The target was LBJ_1240, a UPF0235 family protein from Leptospira borgpetersenii serovar Hardjo-bovis, and the binder was a nanobody, numbered sequentially along its chain.

Target sequence: MKFTVRVKPNSKKIFFRKEEDGSVTIAVREPALEGKANEAVIETISREMKIPKRKIRIVSGEKGKKKTIEIDP

Starting nanobody: QVQLQESGGGLVQAGGSLRLSCAKSGRTSIVSIMGWFRQAPGKEREFVAAINLQFGITNYADSVKGRFTILRDKGMNTAYLQMNSLEPEDTAVYYCAATDLFSVREEAFDFWGQGTQVTVSS

Predicted structure:
Amino acid sequence: MKFTVRVKPNSKKIFFRKEEDGSVTIAVREPALEGKANEAVIETISREMKIPKRKIRIVSGEKGKKKTIEIDP
Amino acid sequence: QVQLQESGGGLVQAGGSLRLSCAKSGRTSIVSIMGWFRQAPGKEREFVAAINLQFGITNYADSVKGRFTILRDKGMNTAYLQMNSLEPEDTAVYYCAATDLFSVREEAFDFWGQGTQVTVSS
Repeated sequence: MKFTVRVKPNSKKIFFRKEEDGSVTIAVREPALEGKANEAVIETISREMKIPKRKIRIVSGEKGKKKTIEIDP
Repeated sequence: QVQLQESGGGLVQAGGSLRLSCAKSGRTSIVSIMGWFRQAPGKEREFVAAINLQFGITNYADSVKGRFTILRDKGMNTAYLQMNSLEPEDTAVYYCAATDLFSVREEAFDFWGQGTQVTVSS
């Protein structure tokens, strides 16, 4: 399945939640450096939802704060 | 703000089946995940199953995979735990829990039911 997240870098708190407007936010401690933020996004989804990292990919928006995630069945 | 009410617990023979229900009420729109935890006498409370209400993603403890199924109704106000092939080791108080986060970690669950006893006799 695919869904879009908005990444909040340099956050004091790590979280993964739905906002009131229906958007989905992943907050990470890591800076907005593309490689580090992307790794943190995958790690956060894996840890919070207990999904193996190999099933999680960023399929678009790798260089931006709005990213599309694909999770294998 | 969110109230959880379990039902369906009871006594069942080994190999039998039981279906637990959990209804949420109050400010239910904030709930993202509903789940089940259990606590056997003398043991720590442990994760059993959870469902993400938006994406339908399910998670199961290894000890219950293939035997238990978590389900939700169309309105998403009720979650069910279908428990098949029950064993004496499944004996515990089962708690319904909910969170407003996309997380299945126990620490994320802020809303808890009172628990329902499941007893599996040999």

The target's site combined strand residues (M1, F3, F16, R17, K18, V24), a helical stretch (R47, E48, M49) and loop residues such as K50. The nanobody met it mainly through CDR2 and CDR3. All structures and binding effects here, however plausible, were computed rather than measured. Each round mutated the parent, the best nanobody so far.

## Round 1

The mutations were F to Q at position 55, D to E at 100 and F to R at 102. F55 had packed on target M1 and F3, and D100 had grazed target R17. F102 had lain against target F16, R17, K18 and V24, with a backbone hydrogen bond to F16.

Predicted affinity fell sharply, and no reliable pose emerged. Losing two hydrophobic side chains may have been responsible, along with placing arginine beside the target's positive R17 and K18.

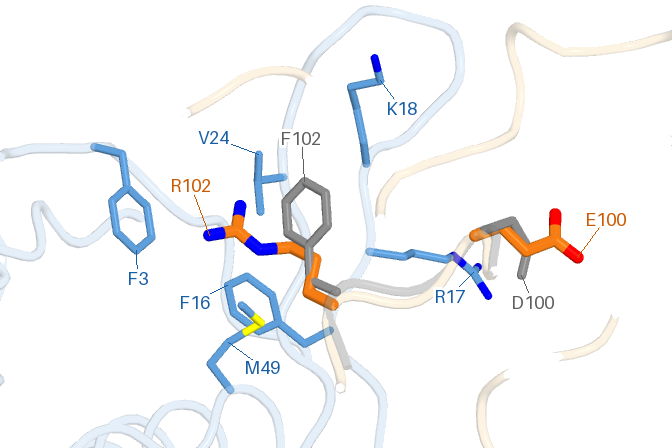
F to R at 102 and D to E at 100, overlaid on the parent's pose near target F16, R17 and K18, with old side chains gray, new ones orange and target residues blue. Each close-up shows one of several predicted models, with close polar atoms joined by dashes; some don't hold up in repeat predictions, and the text doesn't count them.

## Round 2

I became W at position 57, N became D at 59, and S became K at 103. I57 had touched target M1, N59 had hydrogen-bonded to the backbone of target M49, and S103 to target E48.

By the model, this variant was much less likely to bind. It could not be placed with confidence. Added bulk or disrupted hydrogen bonds could explain that.

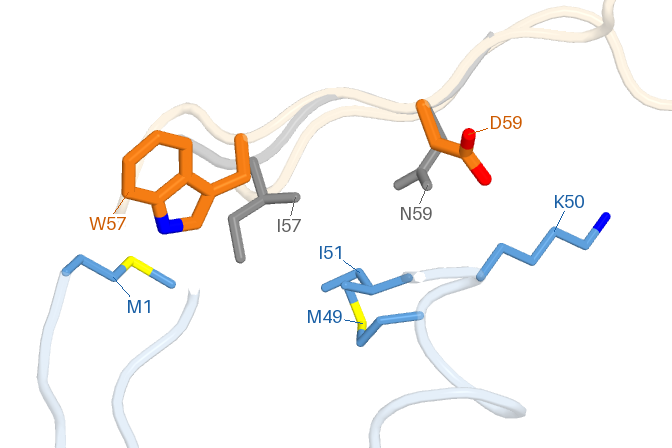
I to W at 57 and N to D at 59, overlaid on the parent's pose near target M1, M49 and K50.

## Round 3

This round changed D to L at position 100, F to L at 102 and R to N at 105. D100 had skimmed target R17, F102 had covered the target's F16 strand, and R105 had formed a salt bridge with target E48.

The result was a large fall in predicted affinity, with no dependable pose. Asparagine cannot form that salt bridge, a possible cause that was not isolated.

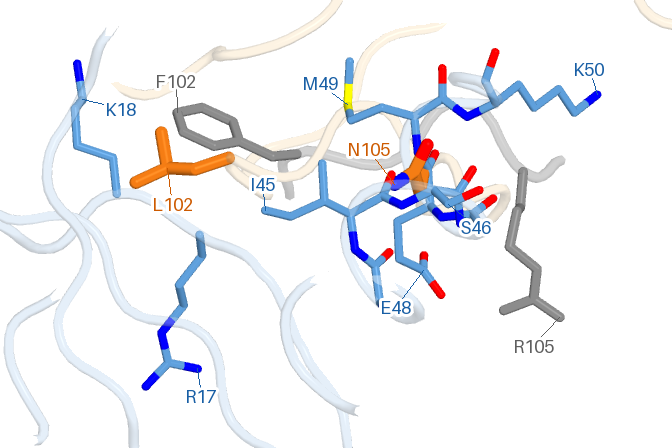
F to L at 102 and R to N at 105, overlaid on the parent's pose near target R17, R47 and E48.

## Round 4

The mutations were I to V at position 33 in CDR1, D to N at 100 and F to L at 102. I33 had rested on target M49, D100 at the edge of target R17, and F102 on target F16, R17, K18 and V24.

Predicted affinity rose, and this variant became the parent. V33 made no lasting contact, while binder I57 picked up target M49. N100 brushed target R17 and K18. L102 lost K18 but kept its other contacts and the backbone bond. Leucine was evidently tolerated, which pointed to positions 100 or 105 in round 3.

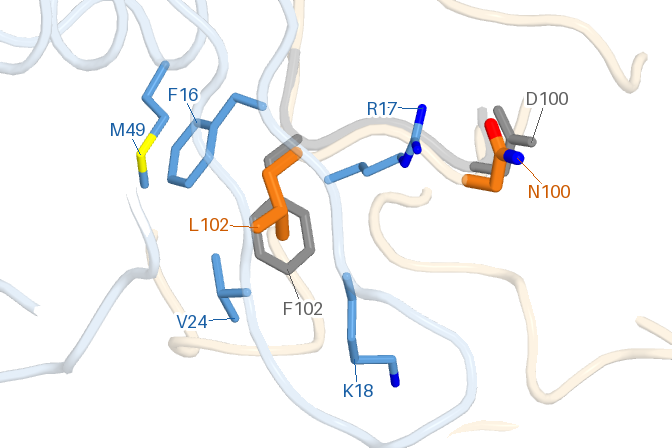
F to L at 102 and D to N at 100, with target F16, R17, K18 and V24.

## Round 5

F changed to V at position 55, I to L at 57 and L to F at 102. F55 had contacted target M1, F3 and M49; I57, target M1, M49 and I51; and L102, target F16, R17 and V24.

The model rated binding less likely. V55 no longer reached M49, L57 kept the same partners, and F102 traded R17 for M49. Binder S29, S32 and Q54 gained contacts, while V104 and R105 each lost one, suggesting a shifted, poorer fit.

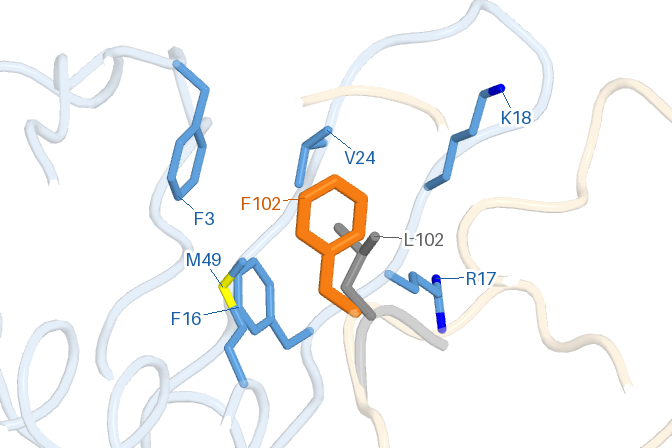
L to F at 102, with target F16, R17, V24 and M49.

## Round 6

The mutations were Q to F at position 54, T to N at 99 and L to E at 101. Q54 had lightly met target K18 and V24, T99 had no regular partner, and L101 had packed on target R17.

Predicted affinity fell. F54 settled against K18 and N99 stayed uninvolved. E101 gave up the R17 packing and sat near target E48, where like charges probably repelled.

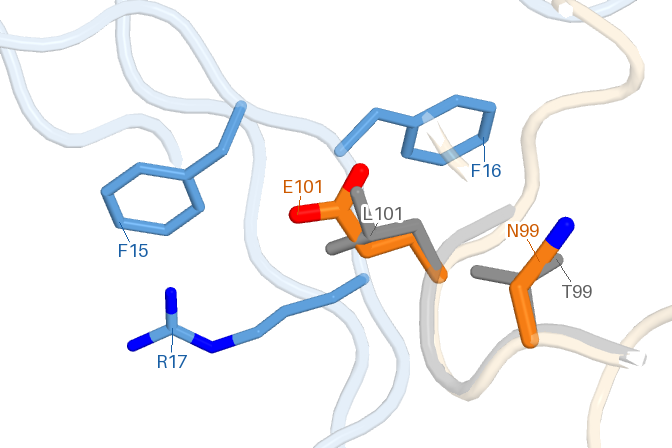
L to E at 101 and T to N at 99, with target F15, F16 and R17.

## Round 7

A single mutation changed Q to V at position 54, where glutamine had only skirted target K18 and V24.

The variant was more likely to bind, by the model, and became the parent. V54 packed on K18, although binder I57 lost target I51 and binder L102 lost target V24. A compact nonpolar group probably suited the hydrocarbon stem of the lysine.

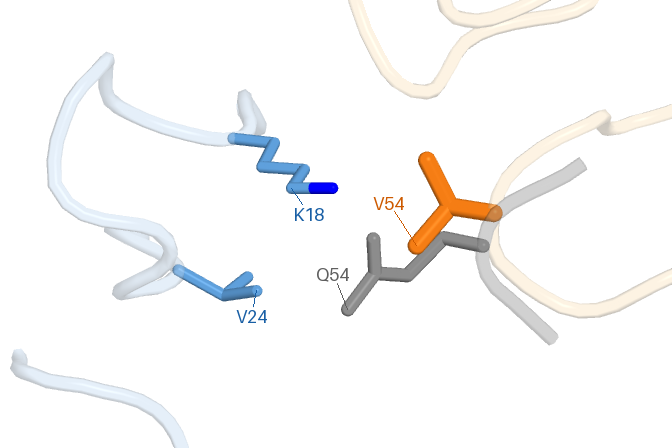
Q to V at 54, with target K18 and V24.

## Round 8

S became R at position 103. The serine had packed against target E48 and hydrogen-bonded to it.

Predicted affinity dropped steeply, and the pose became uncertain. Although arginine complements glutamate in charge, it was probably too long for this spot, as lysine may have been in round 2.

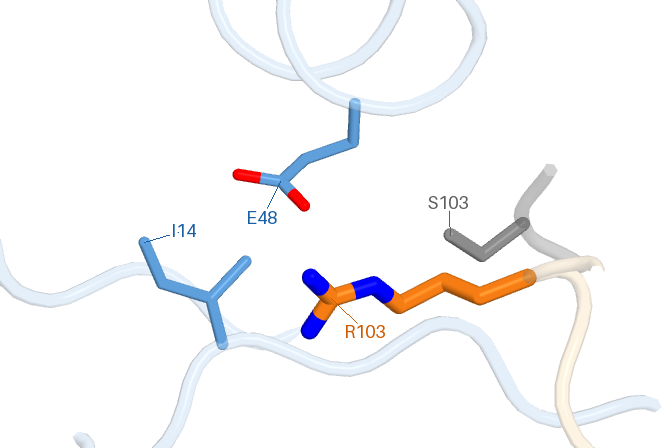
S to R at 103, with target I14 and E48.

## Round 9

The mutation was F to W at position 55, whose ring had sat on target M1, F3 and M49.

Predicted affinity held about level, and the parent stayed. W55 additionally reached target F16 and V24, and binder L102 regained V24. This hydrophobic patch apparently had room for a larger ring without rewarding it.

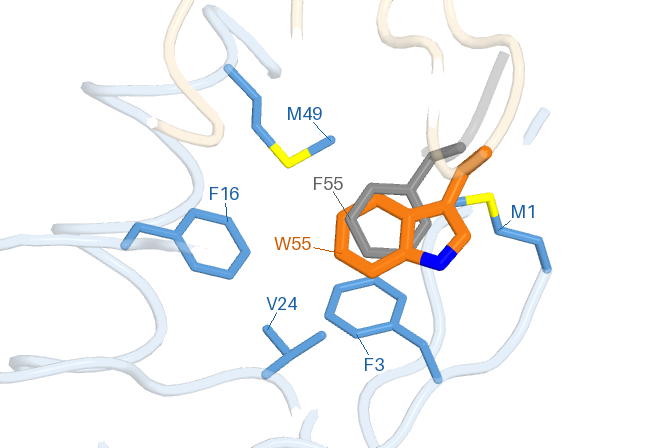
F to W at 55, with target M1, F3, F16, V24 and M49.

## Round 10

S changed to G at position 103, removing the hydroxyl that had bonded to target E48.

Binding became far less likely in the model. G103 made only glancing contact with target F16 and E48, though binder L102 recovered target V24. Smallness alone was not enough: the hydrogen bond probably mattered, and glycine may also have loosened the loop.

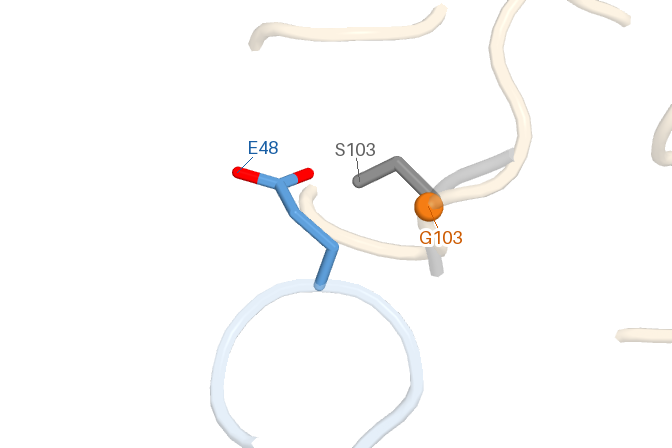
S to G at 103, with target E48.

## Round 11

The mutations were S to R at position 103, V to I at 104 and R to K at 105. All three had engaged target E48, through a hydrogen bond, a backbone-to-backbone bond and a salt bridge respectively. V104 had also touched target M49 and K50, and R105 target R47.

Predicted affinity fell heavily, leaving no trustworthy pose. R103 had done as much alone, so the two conservative mutations could not be judged.

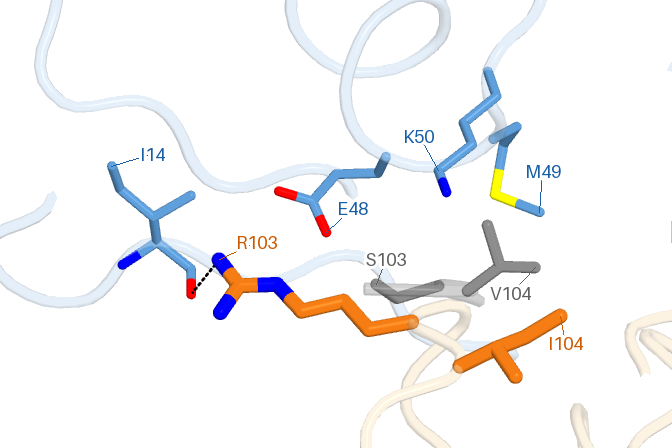
S to R at 103 and V to I at 104, with target E48, M49 and K50.

## Round 12

V became F at position 54, I became L at 57, and L became Q at 102. V54 had leaned on target K18, I57 on target M1 and M49, and L102 on target F16 and R17.

The model made this variant much less likely to bind. F54 added target V24, L57 lost M49, and Q102 kept leucine's contacts, including the backbone bond. A polar amide against F16 may have been costly, but the contacts did not explain so large a fall.

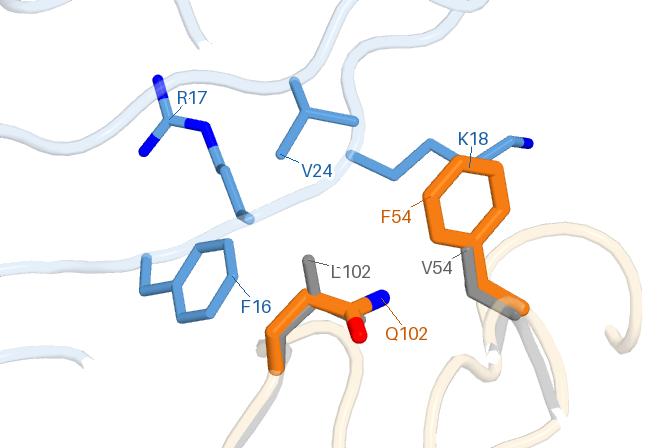
L to Q at 102 and V to F at 54, with target F16, R17, K18 and V24.

## Round 13

L returned to F at position 102, alone. Leucine had packed on target F16 and R17 and bonded to the F16 backbone.

Predicted affinity fell. F102 kept those contacts and added target K18 and V24, while binder I57 gained target I51 and binder F55 lost target M49. The ring may have nudged its neighbors out of place. This suggested that leucine had contributed to the gain in round 4.

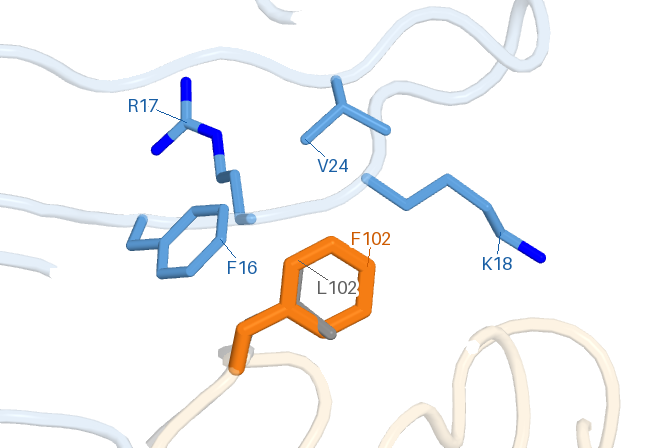
L to F at 102, with target F16, R17, K18 and V24.

## Round 14

The mutations were V to S at position 33, V to Q at 54 and N to D at 100. V33 had lacked a stable partner, V54 had packed on target K18, and N100 had grazed target R17.

A large drop in predicted affinity followed. S33 stayed uninvolved, Q54 only brushed K18, and D100 skimmed R17 and K18. Binder N59 exchanged its hydrogen bond to target M49 for packing on target K50. Losing that bond and the valine's packing probably both contributed.

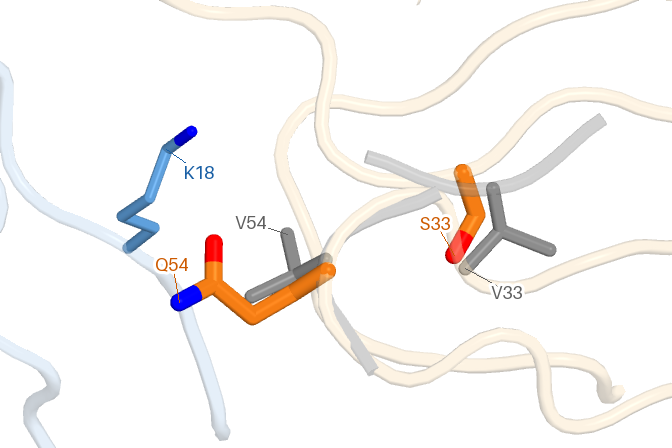
V to Q at 54 and V to S at 33, with target K18.

## Round 15

I changed to V at position 57, which had rested on target M1 and M49.

By the model, binding was about as likely as before, and the parent was kept. V57 touched both methionines, so isoleucine's extra carbon seemed dispensable.

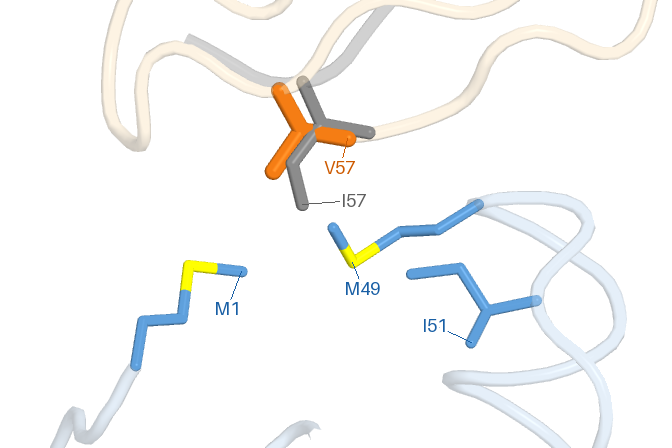
I to V at 57, with target M1, M49 and I51.

## Round 16

The mutations were L to V at position 101, L to V at 102 and S to T at 103. L101 had packed on target R17, L102 on target F16 and R17, and S103 had bonded to target E48.

Predicted affinity fell a long way, and no convincing pose remained. Three consecutive residues branching next to the backbone may have distorted CDR3, so threonine could not be blamed alone.

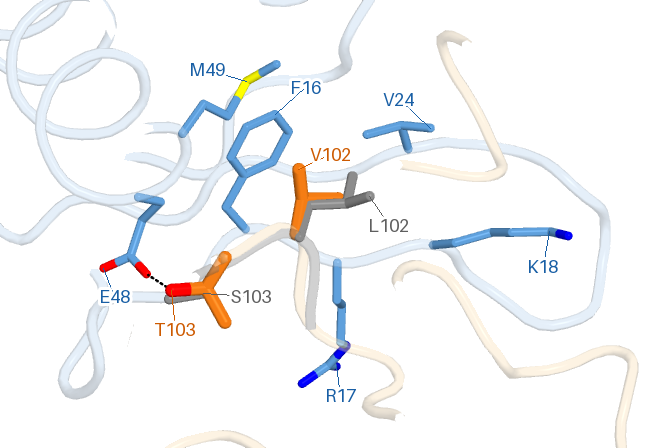
L to V at 102 and S to T at 103, with target F16, R17, E48 and M49.

## The best design

The round 7 variant was best overall, and far more likely to bind than the start, by the model. It carried I to V at position 33, Q to V at 54, D to N at 100 and F to L at 102. Its confidently modelled interface also included a salt bridge from binder R27 to target E20.

Final nanobody: QVQLQESGGGLVQAGGSLRLSCAKSGRTSIVSVMGWFRQAPGKEREFVAAINLVFGITNYADSVKGRFTILRDKGMNTAYLQMNSLEPEDTAVYYCAATNLLSVREEAFDFWGQGTQVTVSS

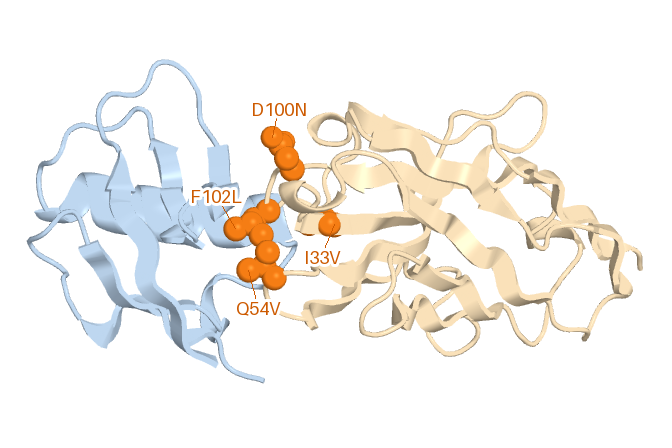
The whole final complex, with the target pale blue, the binder pale orange and side chains differing from the start as orange spheres.

## What the target wanted

The predictions favored a CDR3 held by backbone hydrogen bonds from position 102 to target F16 and from V104 to target E48. Serine at 103, bonded to E48, was the clearest side-chain preference, and leucine beat phenylalanine at 102. L101 on target R17 and R105 paired with E48 were retained, though neither was tested alone.

In CDR2, the predictions favored valine at 54 against target K18, an aromatic F or W at 55 over target M1 and F3, and I or V at 57 between the target's methionines. N59 supplied a hydrogen bond to the target's M49 backbone.

They argued against arginine or glycine at 103 and, less certainly because mutations were combined, against polar side chains at 55 or 102 and an acid at 101. Extra bulk that merely touched more target residues did not by itself raise predicted affinity.